Mutations in an antibody Fv designed against a heavy metal-associated domain

A site that mixes acidic side chains, exposed loop backbone and small nonpolar groups poses a chemical problem: a binder must cover the nonpolar surface while replacing the water around any polar atoms it buries. Here that site belonged to a heavy metal-associated domain-containing protein from Methanogenium. All structures and binding outcomes were computed predictions, and none was measured.

Target sequence: MPDGNNPKIHLPIKGMVCEGCVESVKKALESVEGVERAEVSLENNEAVVTYDPVHATKNTLRKAVQSAGYEVVD

Starting Fv: VH: EVQLVESGGGLVQPGGSLRLSCAASGYTFSKSFIHWVRQAPGKGLEWIGGINANDGSTIFSPKFKGRFTISADTSKNTAYLQMNSLRAEDTAVYYCARLSVKKGFDYWGQGTLVTVSS VL: DIQMTQSPSSLSASVGDRVTITCRASSSVSVDYYHWYQQKPGKAPKLLIYSASNLQSGVPSRFSGSRSGTDFTLTISSLQPEDFATYYCQQSYSPPTFGQGTKVEIK

Folding the sequences together gives this model.
């Protein structure tokens, strides 16, 4: 897969209450192989993730969020 | 214009329970974060916990987890602090405050006094 | 969690004096998460300075905030009668924590 124009996905997130929660989610997502960056918004209750679909999927991103103690909402 | 108003304080015996309310107006409550802070007589400010009014999720100081719970009713624009197994050291003025991202607690209620004594 | 150690616990000053209050954070994150509050007796705290150095709307320009390393400073350049109050620093990044407060009294 070409990685010069990685897609973005919006992941609605439940469980973020404090500003430090944002950093936990961001760290977890950015630790997934293939993730270029994660932009996490407390006010919008979401993460916007830029990723290489050869190495990461929506499910691997969801599991990373879950491992950090939060939930991706469909 | 933004207003937060606490209510429900009063005198309660040790071991008792009390529910405080934080009524919000002048902004979109369902997209806000409400936190509870208390202040014992002559003492400093102590954070208790907070709630994301959008999804009902809470966070607590470890000191209060298990005895206190926080909830919200978006139809009434109100957050609640349920306090159980109260002790004399829980005597304090209880404030609710709105967390604004990167601005801290920009709006506070006037506080409500809880007195725990036999 | 980030601890905030505030000093002094109290001070006495005259109208017109320059007053400095210091908070030290136990670890450093972005300045975005450090704030100052003013509290008068019988009243709720009021946000004074957010993100270390930005004045909240309606706060007089004699108040200023700054950061050096993990040290955060609140300065009142010329103390006014209405500034006699207790001041708290706070971090909002982790579970929020407050400094112990500094009571500013009239001399």
């Amino acid at each position: 897969m070409p990685d010069g124009n990685n897609p973005k996905i919006h992941l609605p997130i439940k469980g973020m209450v404090c500003e430090g929660c944002v950093e936990s989610v961001k760290k977890a997502l950015e630790s997934v192989e293939g993730v270029e960056r994660a932009e996490v918004s407390l006010e919008n209750n979401e993460a916007v993730v830029t990723y290489d679909p050869v190495h990461a999927t929506k499910n691997t991103l969801r599991k990373a969020v879950q491992s950090a103690g939060y939930e991706v909402v469909d | 214009e933004v207003q937060l108003v606490e209510s429900g304080g009063g005198l309660v015996q040790p071991g008792g329970s009390l529910r405080l309310s934080c009524a919000a107006s002048g902004y979109t409550f369902s997209k806000s974060f409400i936190h509870w802070v208390r202040q014992a007589p002559g003492k400093g400010l102590e954070w208790i916990g907070g709630i994301n009014a959008n999804d009902g999720s809470t966070i607590f100081s470890p000191k209060f987890k298990g005895r206190f719970t926080i909830s919200a009713d978006t139809s009434k624009n109100t957050a609640y602090l349920q306090m159980n197994s109260l002790r004399a050291e829980d005597t304090a003025v209880y404030y609710c405050a709105r967390l604004s991202v990167k601005k801290g607690f920009d709006y506070w209620g006037q506080g409500t006094l809880v007195t725990v004594s036999s | 969690d980030i601890q905030m150690t505030q000093s002094p616990s109290s001070l006495s000053a005259s109208v017109g004096d320059r007053v400095t209050i210091t908070c030290r954070a136990s670890s450093s994150v972005s300045v975005d998460y450090y704030h100052w509050y003013q509290q008068k007796p019988g009243k709720a705290p009021k946000l004074l300075i957010y993100s270390a150095s930005n004045l909240q709307s309606g706060v007089p320009s004699r108040f200023s905030g700054s950061r050096s390393g993990t040290d955060f400073t609140l300065t009142i350049s010329s103390l006014q009668p209405e500034d006699f109050a207790t001041y708290y620093c706070q971090q909002s990044y982790s579970p929020p924590t407050f400094g112990q407060g500094t009571k500013v009294e009239i001399k």

Binder residues are marked HC (heavy chain) or LC (light chain), and unmarked residues belong to the target. Numbering is sequential along each chain and follows no antibody scheme. Each variant was made from and compared with the baseline, the best design up to that point.

The first variant combined HC I59L and LC Y93H, and predicted affinity was about unchanged. In CDR-H2, leucine kept the isoleucine's contact with V17 and also reached C18. In CDR-L3, histidine still lay against G20 and E23 but exchanged a backbone hydrogen bond with G20 for a bond to E23, which LC Y33 now also bonded. Neither mutation was kept.

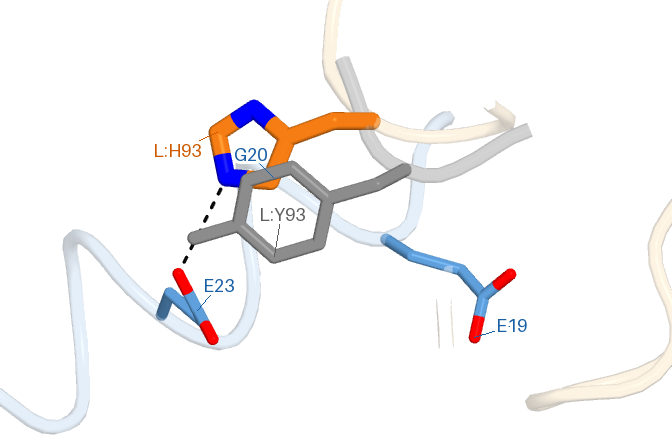
LC Y93H near E19, G20 and E23, with the old side chain gray, the new one orange and target residues blue. Dashes in these pictures mark polar contacts in a single prediction; some don't hold up in repeat predictions, and the text doesn't count them.

With HC I51N, predicted affinity fell. This CDR-H2 isoleucine had only grazed V17, and the variant could not be placed reliably on the target. So little contact does not explain the loss, though a polar amide may have disturbed the binder's own packing.

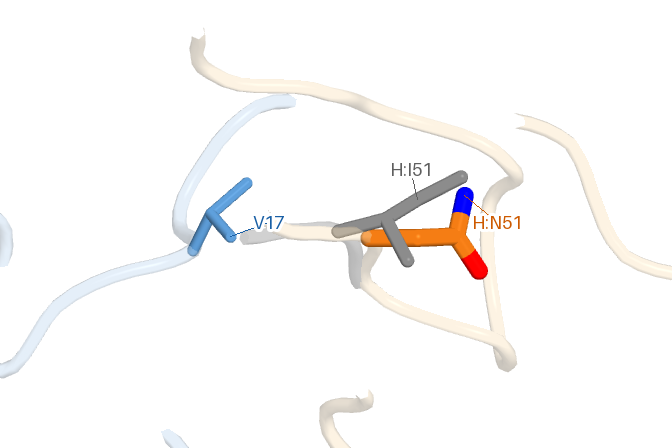
HC I51N shown with V17.

Predicted affinity fell sharply with HC L99V. The CDR-H3 leucine had made marginal contact with V17 and E19, and valine yielded no dependable complex. The leucine's shape may have supported the loop in a way that a shorter, beta-branched residue could not.

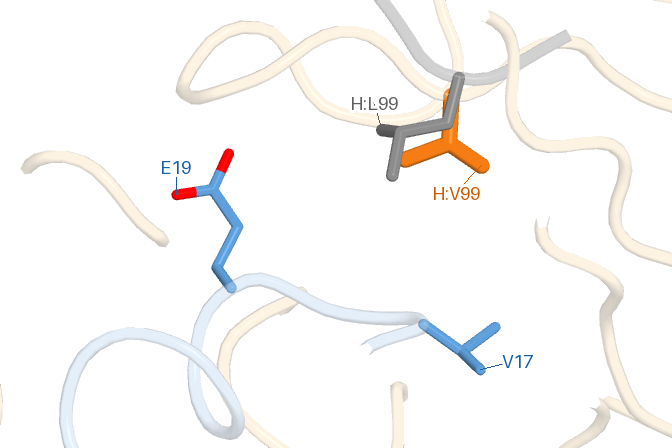
HC L99V beside V17 and E19.

HC S57G produced a large fall in predicted affinity. The CDR-H2 serine had rested on G15 and hydrogen-bonded to its backbone, whereas the variant's binding mode was uncertain. Removing the side chain plausibly cost that contact and loosened the loop.

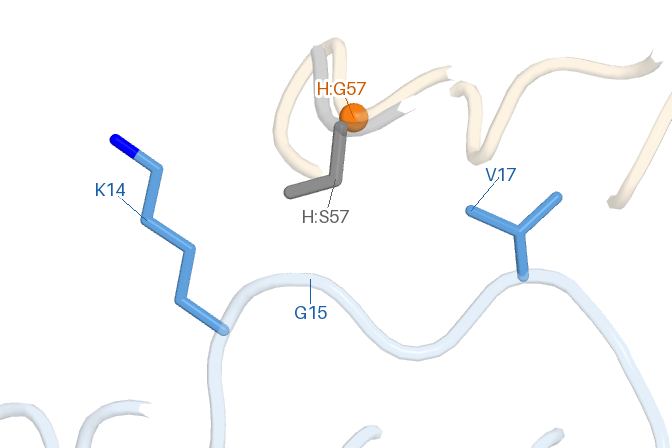
HC S57G near K14, G15 and V17.

When HC F33V was paired with LC Y33F, predicted affinity rose greatly, and this variant became the baseline. The CDR-H1 valine retained the ring's contacts with V17 and L42, while the CDR-L1 phenylalanine stayed against E19 without the tyrosine hydroxyl. The gains lay elsewhere: HC H35 hydrogen-bonded to the V17 backbone, HC L99 met C18, and HC K31 met E43. A smaller residue over the nonpolar patch may have let the target settle closer, but neither mutation was tested alone.

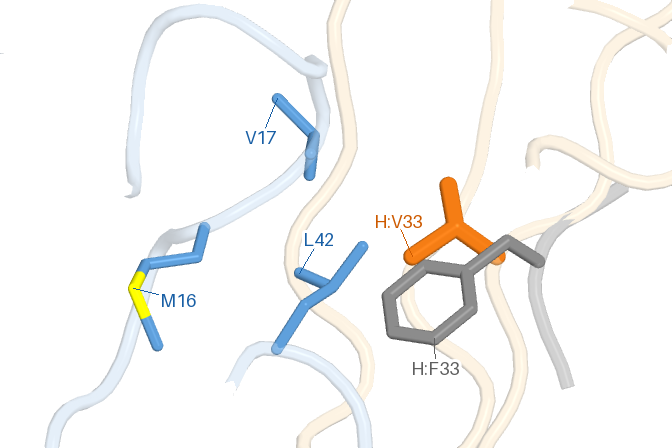
HC F33V with M16, V17 and L42.

Under HC N54L, HC I59M and LC P96W together, predicted affinity fell steeply. Leucine still touched N45 but lost the asparagine's hydrogen bond to it. Methionine kept V17 and added C18, and tryptophan reached C18 from a CDR-L3 position that had lacked any steady contact. The lost bond or crowding around the cysteine could have been responsible.

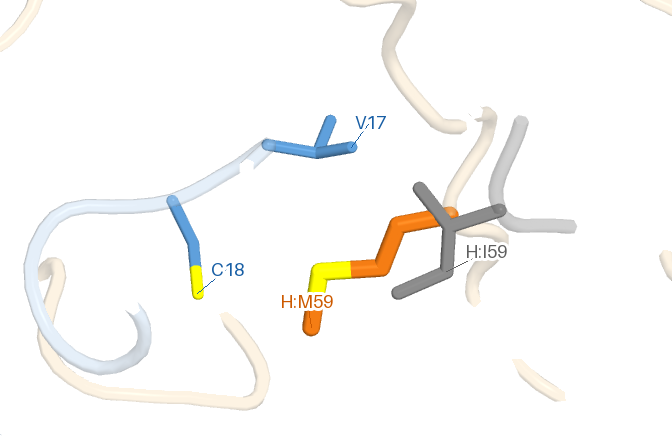
HC I59M beside V17 and C18.

HC V101L left predicted affinity essentially level, and the baseline stood. The longer CDR-H3 side chain moved from L42 to E19 and V22, while HC L99 took up contact with L42. HC S57 lost its hydrogen bond to the G15 backbone, perhaps offsetting the new packing.

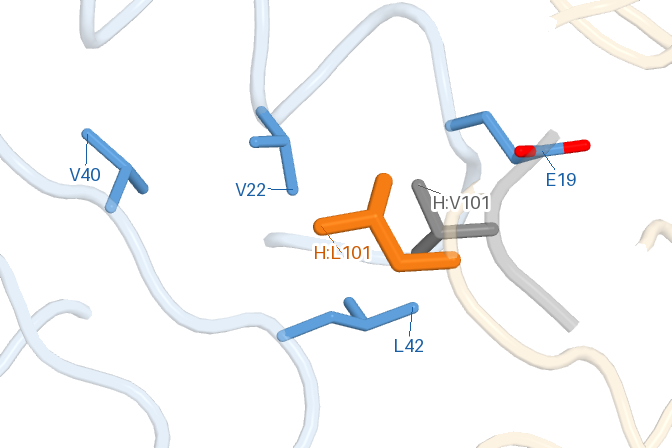
HC V101L among E19, V22, V40 and L42.

The combination of HC V33Y, LC S30K and LC S92D made predicted affinity fall far, leaving no trustworthy model of the complex. The valine had covered V17 and L42, LC S92 had hydrogen-bonded to E19, and LC S30 had made no lasting contact. Restored aromatic bulk over the nonpolar patch and a carboxylate facing E19 were both plausible liabilities, but their effects could not be separated.

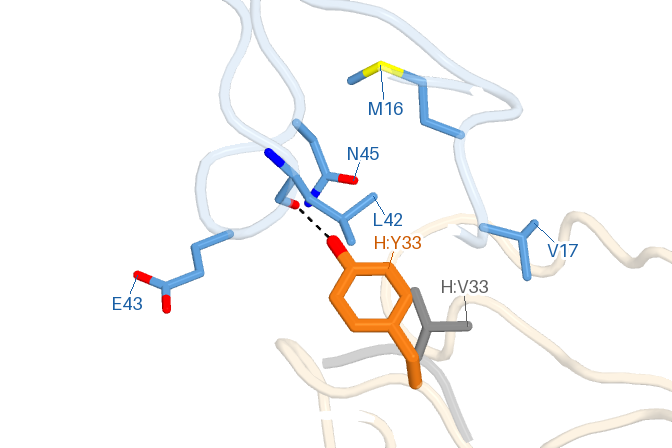
HC V33Y with M16, V17, L42, E43 and N45.

With LC S92G, LC Y93Q and LC P96I, predicted affinity rose, and all three were carried forward. Glycine replaced the serine's contacts to E19 with a backbone-to-backbone hydrogen bond to G20. Glutamine only brushed G20, where tyrosine had lain against G20 and E23 and bonded to G20 and S24. Isoleucine, like proline, made no steady contact. Since CDR-L3 gave up interactions overall, the contacts alone did not explain the improvement.

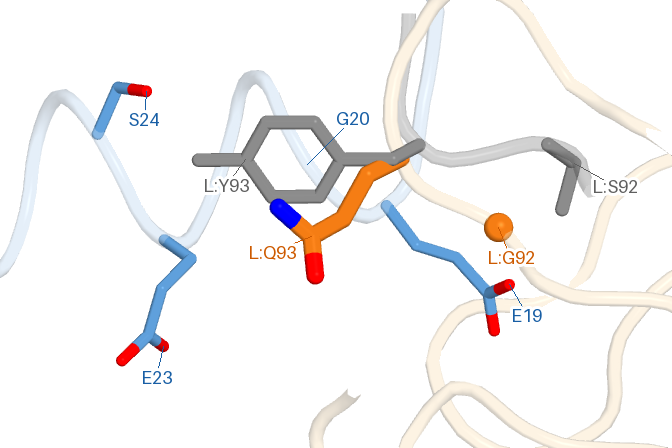
LC Y93Q and LC S92G near E19, G20, E23 and S24.

HC V101L was tried again on this baseline, and predicted affinity rose, so it was retained. As before, leucine shifted from L42 to E19 and V22, and HC L99 covered L42. This time HC L101 also formed a backbone hydrogen bond to E43, and no contact was lost elsewhere. The mutation's value apparently depended on the surrounding loops.

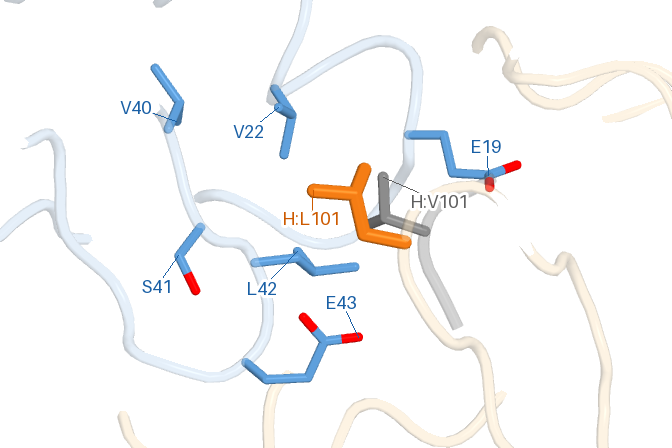
HC V101L with E19, V22, V40, S41, L42 and E43.

After HC G104R and LC G92R were introduced together, predicted affinity fell heavily. Both glycines had formed backbone hydrogen bonds, the first to E19 and the second to G20, and the variant had no reliable placement. Although arginine complements an acidic surface in charge, there was probably too little room at one or both positions.

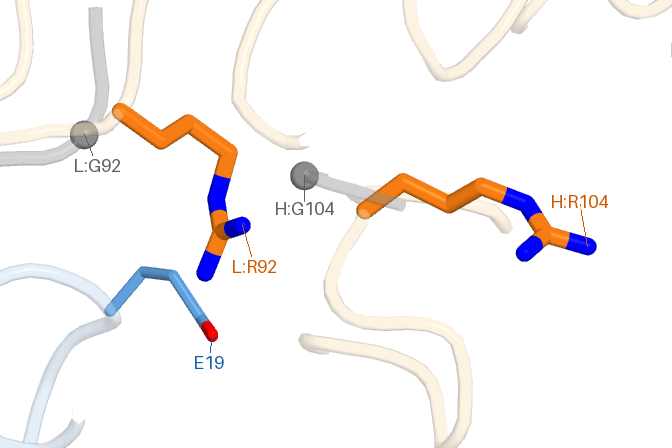
LC G92R and HC G104R around E19.

Predicted affinity fell with HC D55T. The CDR-H2 aspartate had lain against K14 and hydrogen-bonded to the G15 backbone. Threonine touched K14 and N45 but lacked that bond, and HC N54 lost contact with N45. A carboxylate likely suited this spot because it can accept a backbone hydrogen bond while sitting near a positive lysine.

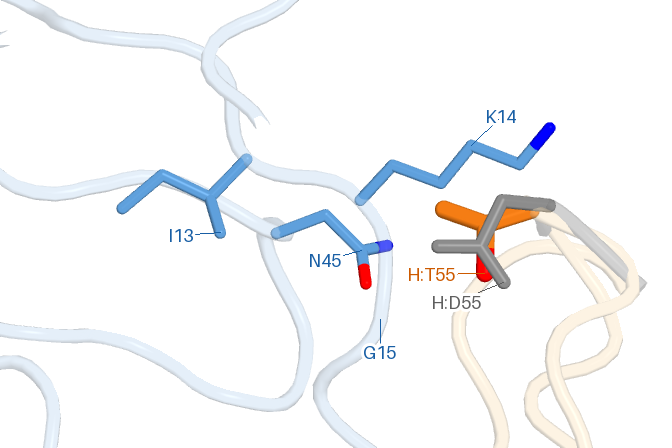
HC D55T near I13, K14, G15 and N45.

HC S57T, HC L99F and HC G104N together brought a steep fall in predicted affinity. The original residues had respectively touched G15, packed among C18, E19 and L42, and bonded through the backbone to E19. No credible complex emerged for the variant. Each mutation added bulk at the interface, suggesting crowding without identifying its source.

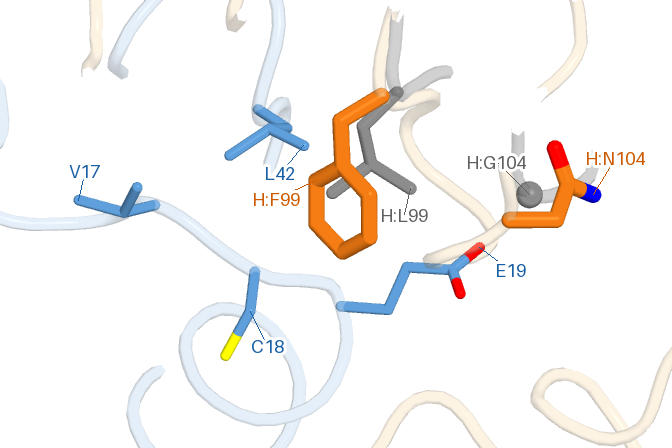
HC L99F and HC G104N, laid onto the baseline pose, with V17, C18, E19 and L42.

For HC N52Y with HC K102N, predicted affinity fell greatly. HC N52 had bridged the M16 backbone and N45 through hydrogen bonds. Tyrosine instead bonded to the E43 backbone and lay against E43 and N45, while neighboring HC N54 and HC D55 lost their contacts. HC N102 preserved the lysine's backbone bond to E19, and HC L101, HC K103 and LC F33 gained contacts. Disruption of CDR-H2 therefore seemed the likelier cause, although the mutations were not separated.

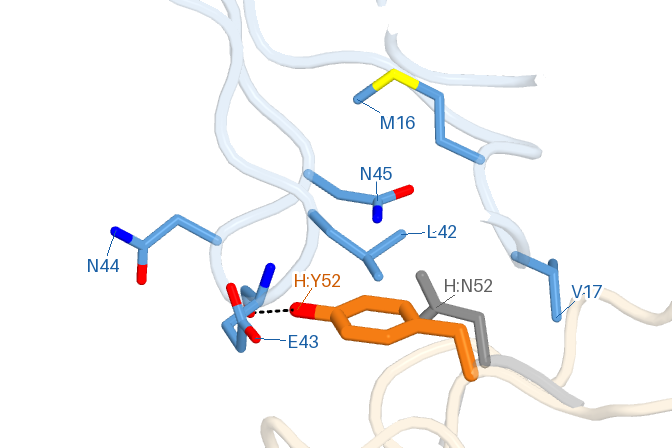
HC N52Y with M16, V17 and L42 through N45.

LC G92N caused predicted affinity to fall. Asparagine kept the backbone bond with G20 and added packing and a hydrogen bond to E19, while HC K31 reached E43. However, HC I59 left C18, HC L101 lost its bond to E43, and LC Q93 left G20. Accommodating a side chain here may have shifted the wider interface.

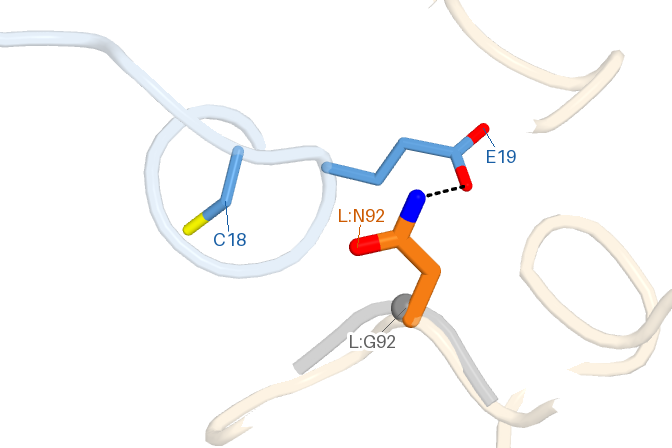
LC G92N beside C18 and E19.

Predicted affinity held roughly steady with LC F33L, which was not adopted. Leucine lay against E19 and E23 as phenylalanine had, suggesting that an aromatic ring was unnecessary. Elsewhere, gains such as a bond from HC D55 to N45 accompanied losses such as the bond from HC L101 to E43.

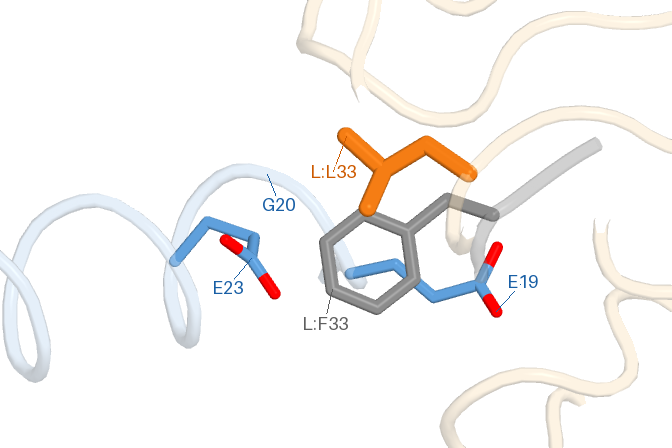
LC F33L near E19, G20 and E23.

When HC S57G was repeated on the current baseline, predicted affinity fell. The serine's packing against G15 gave way to a glancing contact with V17, and HC H35 stopped packing against V17. Serine had no hydrogen bond to G15 in this baseline, so its contribution probably included shape or loop restraint.

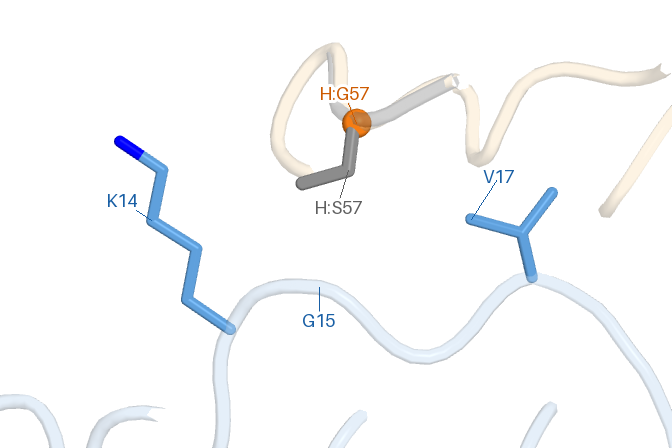
HC S57G with K14, G15 and V17.

The best design overall carried HC F33V, HC V101L, LC Y33F, LC S92G, LC Y93Q and LC P96I. Its predicted affinity was far above that of the starting Fv, and its interface was modelled with confidence.

Final Fv: VH: EVQLVESGGGLVQPGGSLRLSCAASGYTFSKSVIHWVRQAPGKGLEWIGGINANDGSTIFSPKFKGRFTISADTSKNTAYLQMNSLRAEDTAVYYCARLSLKKGFDYWGQGTLVTVSS VL: DIQMTQSPSSLSASVGDRVTITCRASSSVSVDFYHWYQQKPGKAPKLLIYSASNLQSGVPSRFSGSRSGTDFTLTISSLQPEDFATYYCQQGQSPITFGQGTKVEIK

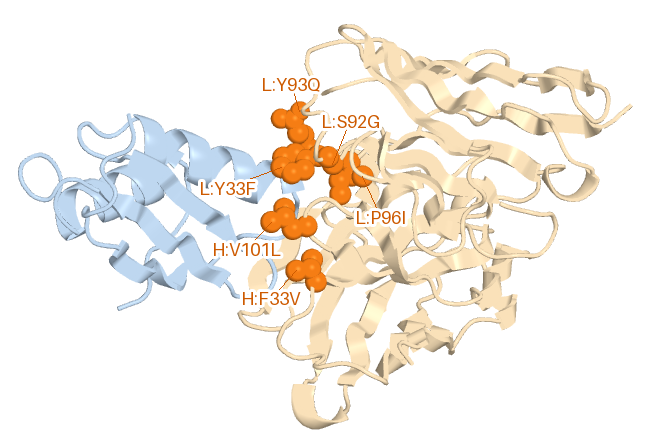
The whole final complex, with the target pale blue, the binder pale orange and side chains that differ from the start as orange spheres.

Taken together, the predictions favored moderately sized aliphatic residues over V17, C18, V22 and L42, supplied by HC V33, HC I59, HC L99 and HC L101. Along K14 to M16 and at N45, they favored the short polar set of HC N52, HC N54, HC D55 and HC S57, with HC H35 bonding to the V17 backbone nearby. E19 was held by LC H35 and the backbones of HC K102 and HC G104, and G20 by the backbone of LC G92, where glycine was preferred. LC position 33 accepted either phenylalanine or leucine.

The predictions disfavored shortening HC L99, making HC I51 polar, removing the HC S57 side chain and replacing the HC D55 carboxylate. Aromatic residues at HC positions 33, 52 and 99 and side chains at HC position 104 also appeared best avoided, although that evidence came only from combined mutations. Added local contacts were a poor guide to predicted affinity when they came at the expense of existing hydrogen bonds.